# Fitting a nanobody to Sen15, side chain by side chain

How does a protein grip a surface where charged, polar and greasy groups lie side by side? Covering hydrocarbon generally pays, but a polar group pulled away from water needs a new partner. That was the problem posed by a patch of helices, strands and loops on the tRNA-splicing endonuclease subunit Sen15 domain-containing protein of Wallemia mellicola.

The target sequence was: MESTYKFKHIQPYLSKYPKLSLSLFQTYHDLSLSQKWYSIDFIELEELKYVILVGKKTMKHNDTVIIPTNIYDNLSLDLLNNIISSTDYSRDVHYISIVGQDSSCVYYRIQAGLMKPDDLRVL

The binder, a nanobody, started as: QVQLVESGGGLVQAGGSLRLSCAASGFISSINVSGWYRQAPGKEREFVAAIIVSNGNTYYADSVKGRFTISRDNAKNTVYLQMNSLKPEDTAVYYCAVRLPRPGGGSGLQTYWGQGTQVTVSS

Computed backbone of the complex, before any changes:
């Protein structure tokens, strides 16, 4: 019942971004139902036509950013850098979720330091 | 904590041009994305254009590509929308929006919205 309710919250994004629908759905399903994360939120990056997940594995964990993708996506380094730049999650742990043909999810940790911090800017 | 002041809306003939401005003040050093949205009567608010502050990359809705240009004056913390070749279907209330990390910790992002400025394109 609760899992069905949370899937209703994801449905508008699946309809709006059909190229993401497999990766976003399978990643959310894995984090929510298989791994049973404490919290998962969706962040729509409308300018990039992308949706990412942010959540906590347990109440005690800091936020973790999950960028869903699949083996058919052309997730460029440029797009990845723009996702990180538009959210300023430089302090949070970032993963890329790669969804395979069998709907399995493989997670790769990336360093948030791929972005250049704004605090290095001289005024 | 962020205040947005919009200007430049009005009535214009089809084929004409308008330039919208949005000046940001307050705690603006953490703004990651500045953008424009619009809402026509009886429709949902839709994305128009965005600029990523750190790298200057711009993004446009398909309906405005080639006609609208977003730009930003970093020194004045002001974002502009140059609207050319206006059509009656561009008639809407245009909202400036900025996105930044949510203050006080936690997950997600905070979006601040301007008051909106009416753009009316007559045929």
């Amino acid at each position: 019942m609760e899992s069905t309710y949370k899937f209703k919250h994801i449905q508008p994004y699946l309809s709006k971004y059909p190229k993401l629908s497999l990766s976003l759905f399978q990643t959310y399903h894995d984090l929510s139902l298989s791994q049973k994360w404490y919290s998962i939120d969706f962040i729509e990056l409308e300018e990039l036509k992308y949706v990412i997940l942010v959540g906590k594995k347990t109440m005690k964990h800091n936020d973790t950013v999950i960028i869903p993708t699949n083996i058919y996506d052309n997730l460029s380094l440029d797009l990845l850098n723009n996702i990180i730049s538009s959210t300023d999650y430089s302090r949070d742990v970032h993963y890329i979720s790669i969804v395979g043909q069998d709907s399995s999810c493989v997670y790769y940790r990336i360093q948030a330091g791929l972005m250049k911090p704004d605090d290095l800017r001289v005024l | 904590q962020v205040q947005l002041v919009e200007s430049g809306g009005g009535l214009v003939q089809a084929g004409g041009s308008l330039r919208l401005s949005c000046a940001a003040s307050g705690f603006i050093s953490s703004i990651n994305v500045s953008g424009w949205y619009r809402q026509a009567p009886g429709k949902e608010r839709e994305f128009v254009a965005a600029i990523i502050v750190s790298n200057g990359n711009t993004y446009y809705a398909d309906s405005v590509k080639g006609r609208f240009t977003i730009s930003r004056d970093n020194a004045k913390n002001t974002v502009y929308l140059q609207m050319n070749s206006l059509k009656p279907e561009d008639t809407a209330v245009y909202y400036c929006a900025v996105r930044l990390p949510r203050p006080g910790g936690g997950s997600g992002l905070q979006t601040y919205w301007g008051q909106g400025t009416q753009v009316t394109v007559s045929s």

All structures and binding effects here came from computation, not experiment. Numbering runs sequentially along each chain, without an antibody scheme. Each trial was made from, and compared with, the best design so far, which we will call the working design.

## 1. N32S + N57G + G108D

N32S + N57G + G108D was predicted to diminish binding greatly. In the nanobody's three binding loops, Asn32 of CDR1 had rested on target Ser86, Asn57 of CDR2 had hydrogen-bonded to target Asn82, and Gly108 of CDR3 had grazed target Ile43 and Tyr89. The variant could not be placed reliably, and no single substitution could be blamed.

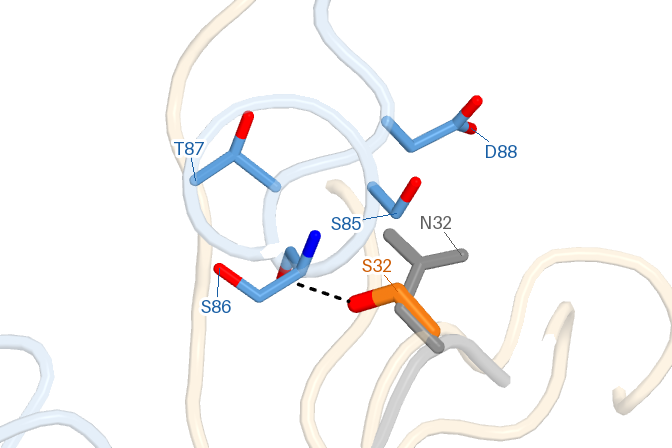
N32S near target Ser85, Ser86, Thr87 and Asp88, with the old side chain gray, the new one orange and target residues blue. In every panel, a dashed line is a polar contact in that particular model; the description keeps to bonds found in a majority of the models.

## 2. S29W + Y59T

With S29W + Y59T, the modelled interaction got much weaker, leaving no trustworthy bound structure. Binder Ser29 in CDR1 had lacked a steady partner, whereas Tyr59 in CDR2 had lain against target Glu47 and Leu48 and hydrogen-bonded to Asn82. Threonine probably could not reach as far, although the bulky tryptophan may also have interfered.

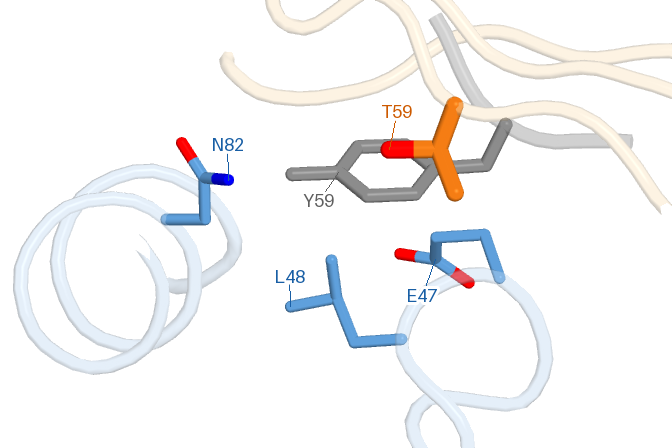
Y59T beside target Glu47, Leu48 and Asn82.

## 3. N32L

N32L was predicted to boost binding, and it entered the working design. In CDR1, asparagine had touched only target Ser86, while leucine also covered Thr87 and Asp88, where a helix gave way to a loop. Its branched hydrocarbon plausibly fitted against the carbon atoms of these polar residues, outweighing a lost contact between binder Ser107 and target Val54.

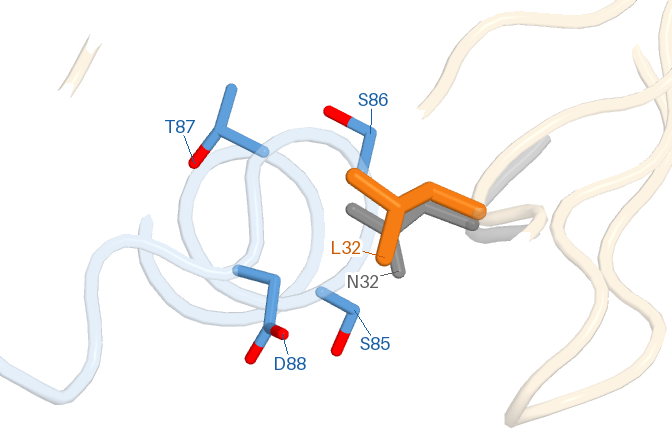
N32L with target Ser85, Ser86, Thr87 and Asp88.

## 4. S107Y

S107Y was predicted to be tolerated, with no clear gain, and was not kept. The CDR3 serine had touched and hydrogen-bonded to target Asp63 and Tyr89. Tyrosine kept the backbone bond to Asp63 and reached target Ile43, Val54 and Asp92, but gave up the other hydrogen bonds. Added packing apparently just balanced the polar losses.

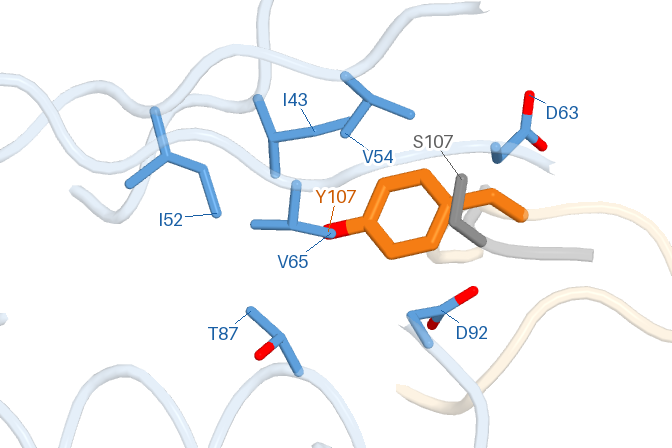
S107Y among target Ile43, Val54, Asp63 and Asp92.

## 5. Y59N + G106V

The modelled interaction got weaker with Y59N + G106V. Binder Asn59 still touched target Glu47 but lost tyrosine's contacts with Leu48 and Asn82. In CDR3, Gly106 had brushed target Asp63, Arg91 and Asp92; valine found no steady partner, and neighbouring Ser107 lost a hydrogen bond to Asp63. Either substitution, or their combination, could have been responsible.

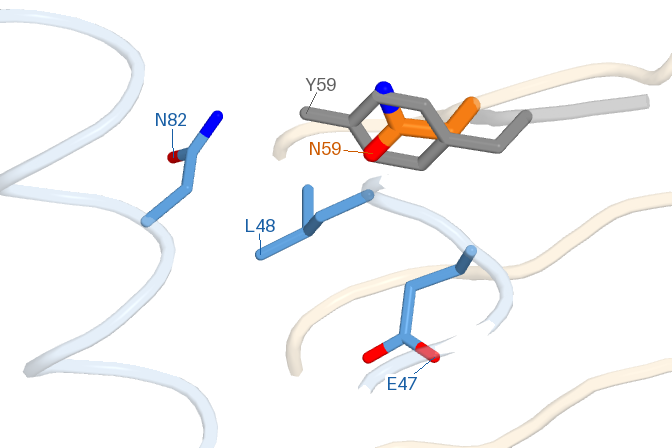
Y59N beside target Glu47, Leu48 and Asn82.

## 6. R99T + L109T

R99T + L109T was predicted to be severely damaging. In CDR3, Arg99 had formed a salt bridge with target Glu47, and Leu109 had leaned on target Thr87 and Tyr89. Threonine offered neither arginine's charge nor leucine's hydrophobic reach, which may explain why no dependable complex emerged.

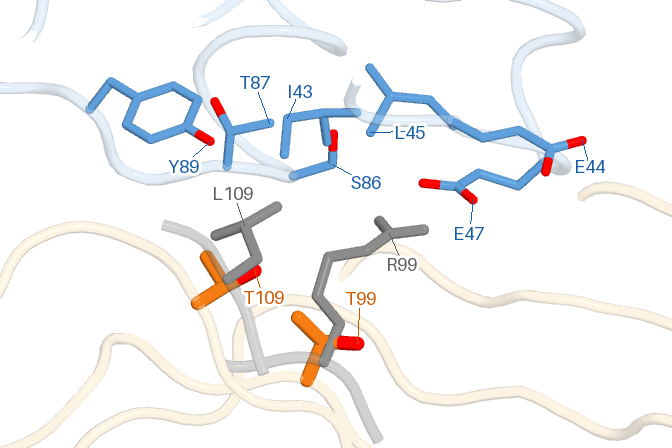
R99T + L109T overlaid on the earlier design's pose, near target Glu47, Thr87 and Tyr89.

## 7. N57R

On its own, N57R made the modelled interaction far weaker. Binder Asn57 had hydrogen-bonded to Asn82 on a target helix, and with arginine the nanobody's placement became uncertain. A compact amide presumably suited that spacing better than a long, charged chain.

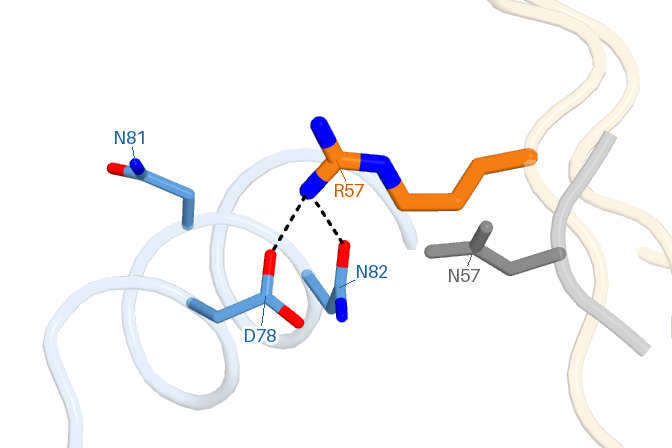
N57R near target Asp78, Asn81 and Asn82.

## 8. L32H + R99S

L32H + R99S was predicted to diminish binding sharply, and no credible arrangement was found. Polar histidine replaced the leucine that had covered target Ser86 through Asp88, while serine removed the charge paired with target Glu47. Both replacements of binder Arg99 had now fared badly, suggesting that its salt bridge mattered, though neither was tested alone.

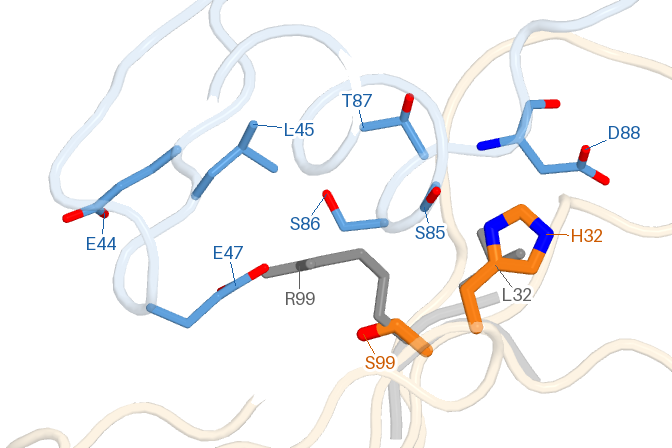
L32H + R99S overlaid on the earlier design's pose, near target Glu47, Ser86, Thr87 and Asp88.

## 9. V33Y + G105E

V33Y + G105E was predicted to be damaging. In CDR1, Val33 had sat against target Ser86, but the larger tyrosine met Glu47 instead. CDR3 position 105 traded a glancing contact with target Arg91 for one with Lys56. Binder Ser107 also lost a hydrogen bond to target Asp63 and its packing against Tyr89, so the cost may have been spread across both loops.

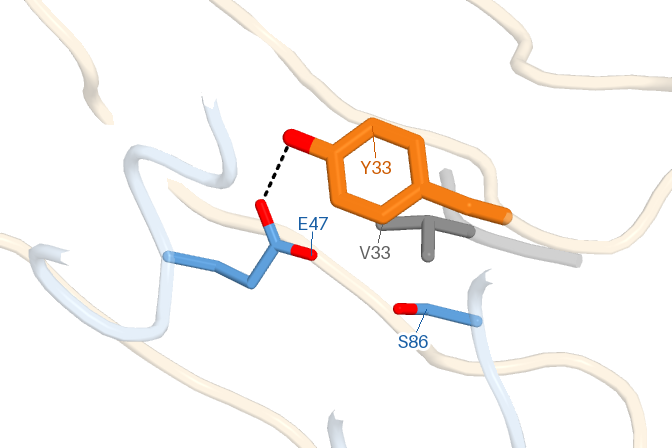
V33Y with target Glu47 and Ser86.

## 10. S54G + Y59N + L109Y

With S54G + Y59N + L109Y, the modelled interaction got stronger, and all three substitutions joined the working design. Consider binder position 109. Leucine had touched target Thr87 and Tyr89. Tyrosine lay against Ile43, Val54 and Thr87 and hydrogen-bonded to Asp92 and the Asp88 backbone, its ring and hydroxyl suiting a greasy patch with a polar rim. Binder Gly108 gained backbone bonds to target Asp63 and Arg91.

There were losses too. In CDR2, Gly54 gave up serine's faint touch on target Ser85, and Asn59 retained only target Glu47. Binder Leu32 and Ser107 stopped packing against target Asp88 and Tyr89, respectively. Tyr109 offered a tempting explanation for the gain, but this trial did not isolate it.

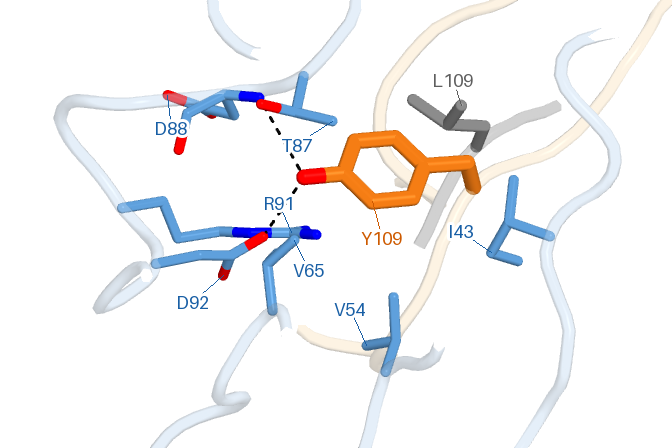
L109Y among target Ile43, Val54, Thr87, Asp88 and Asp92.

## 11. I52L + Y109F

I52L + Y109F left the modelled interaction much weaker. Lacking the hydroxyl, binder Phe109 made neither of tyrosine's hydrogen bonds and exchanged target Val54 for Tyr89, while binder Gly108 lost its bond to target Arg91. In CDR2, Leu52 kept isoleucine's contact with target Asn82 but not Ser85, so the missing hydroxyl may not have been the whole story.

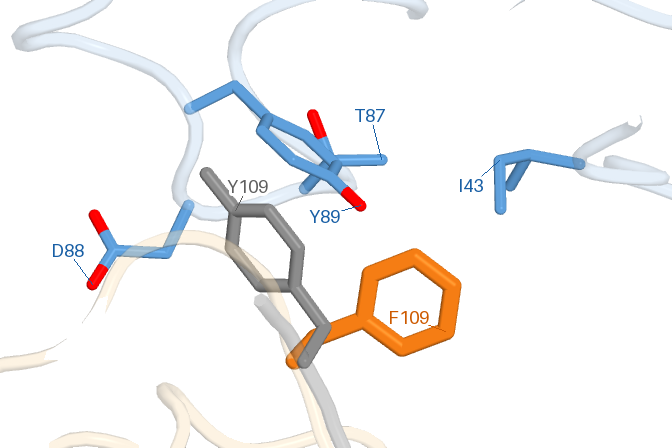
Y109F near target Ile43, Thr87, Asp88 and Tyr89, with the old binder overlaid on the new pose.

## 12. G106V + T111L

G106V + T111L was predicted to be advantageous, and both CDR3 substitutions were carried forward. Their own contacts did not explain why. Val106 only skimmed target Asp63 and Arg91, much as glycine had skimmed Arg91, and position 111 had no steady partner before or after.

Elsewhere, binder Arg99 gained a hydrogen bond to the backbone of target Glu44 and contact with Leu45, and binder Tyr109 settled against target Asp88. Perhaps the loop had shifted. Notice that G106V and Y59N, unfavorable together in trial 5, now both sat in the working design, so their effects may have depended on their surroundings.

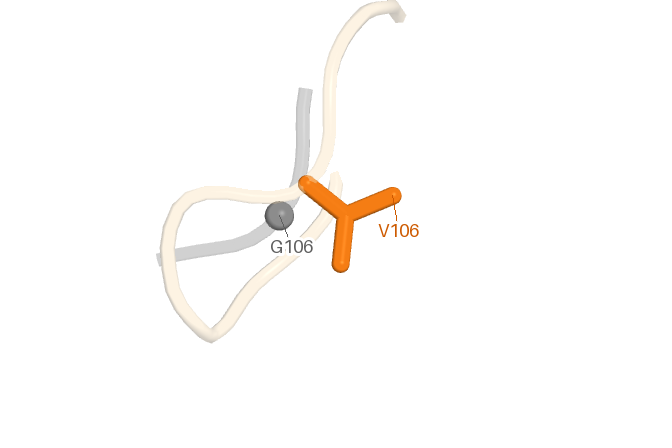
G106V, with no target residue close enough to be drawn.

## 13. V33R

V33R was predicted to be highly damaging. Binder Val33 had rested on target Ser86, and arginine yielded no reliable complex, despite the acidic target Glu47 nearby. Together with the earlier tyrosine variant, this suggested that the position had room only for something small.

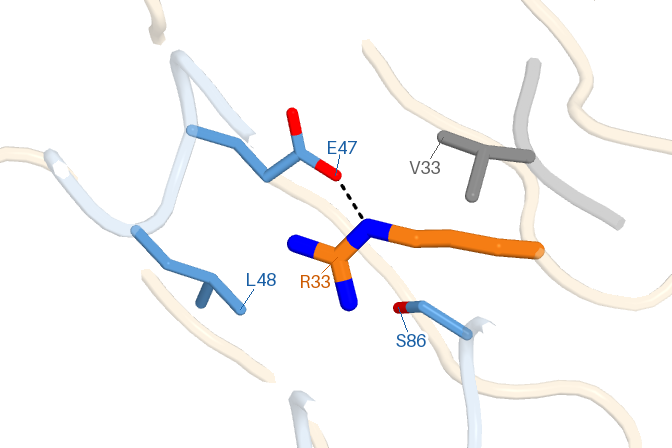
V33R near target Glu47, Leu48 and Ser86.

## 14. L32S + R102M + S107T

Predicted binding diminished steeply with L32S + R102M + S107T. Binder Leu32 had covered target Ser86 and Thr87. In CDR3, Arg102 had made a backbone hydrogen bond to target Arg91, and Ser107 had bonded to target Asp63. Less hydrocarbon, a lost charge or an added branch could each have hurt, and there was no dependable structure to inspect.

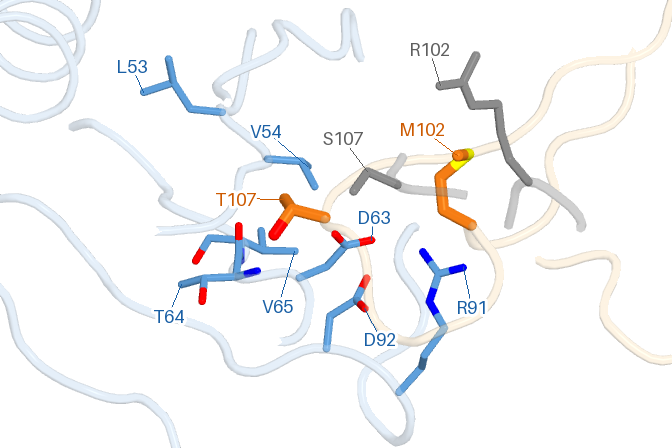
R102M + S107T overlaid on the earlier design's pose, near target Val54, Asp63, Arg91 and Asp92.

## 15. I52L + N57S + S107A

The modelled interaction became far weaker with I52L + N57S + S107A. Yet CDR2 looked well engaged: Leu52 added target Ser86 to Asn82 and Ser85, Ser57 kept the bond to Asn82, and binder Asn55 gained one to Ser85.

In CDR3, Ala107 touched target Val54 and Gly55 but lacked serine's hydrogen bond to Asp63. Binder Gly108 also lost its bond to Asp63, and binder Tyr109 its packing against target Asp88. Depriving Asp63 of partners may have been costly, although I52L, present in two much weaker variants, could not be cleared.

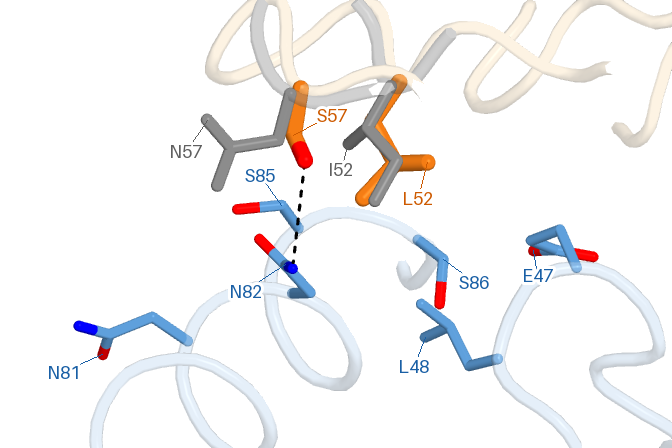
I52L + N57S near target Asn82, Ser85 and Ser86.

## 16. Y109W

Y109W alone was predicted to diminish binding greatly. Tryptophan still covered target Ile43, Val54 and Thr87 but lost tyrosine's contacts with Asp88 and Asp92, including both hydrogen bonds. Binder Arg99 let go of target Glu44 and Leu45, and binder Ser107 lost its bond to target Asp63. New salt bridges from binder Arg102 to target Asp63 and Asp92 did not compensate. As with phenylalanine, an aromatic ring alone seemed insufficient.

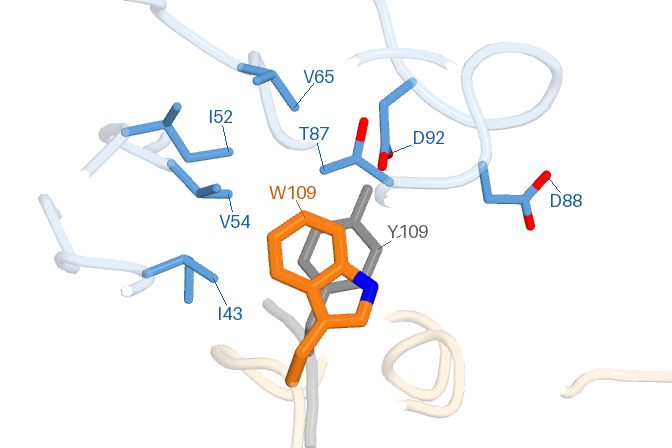
Y109W among target Ile43, Val54, Thr87, Asp88 and Asp92.

## What the target asked of a binder

The best design came from trial 12 and carried N32L + S54G + Y59N + G106V + L109Y + T111L. Its modelled interaction was far stronger than the starting one, and its interface was predicted with confidence.

Its sequence was: QVQLVESGGGLVQAGGSLRLSCAASGFISSILVSGWYRQAPGKEREFVAAIIVGNGNTNYADSVKGRFTISRDNAKNTVYLQMNSLKPEDTAVYYCAVRLPRPGGVSGYQLYWGQGTQVTVSS

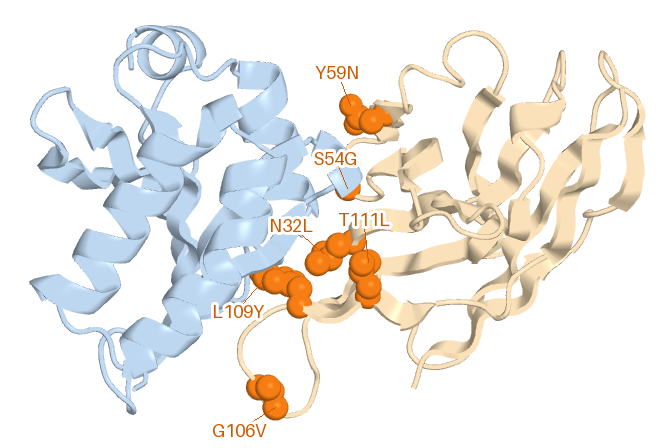
The whole final complex, with the target pale blue, the binder pale orange and side chains that differ from the start as orange spheres.

So what did the predictions favor? In CDR3, they favored tyrosine at 109, covering target Ile43 and Val54 while hydrogen-bonding to Asp88 and Asp92. On less direct evidence, they favored arginine at 99 opposite target Glu47, and serine at 107 and glycine at 108 as partners for target Asp63.

Along the target's Asn82 to Ser86 helix, they favored a binder with leucine at 32, compact valine at 33, a short polar side chain such as asparagine at 57, and possibly isoleucine at 52. The binder's framework aromatics Tyr37 and Phe47 rested against target Glu46 but were never varied.

The predictions argued against arginine at binder positions 33 and 57, against other rings at 109, and against giving up well-placed hydrogen bonds merely for more bulk.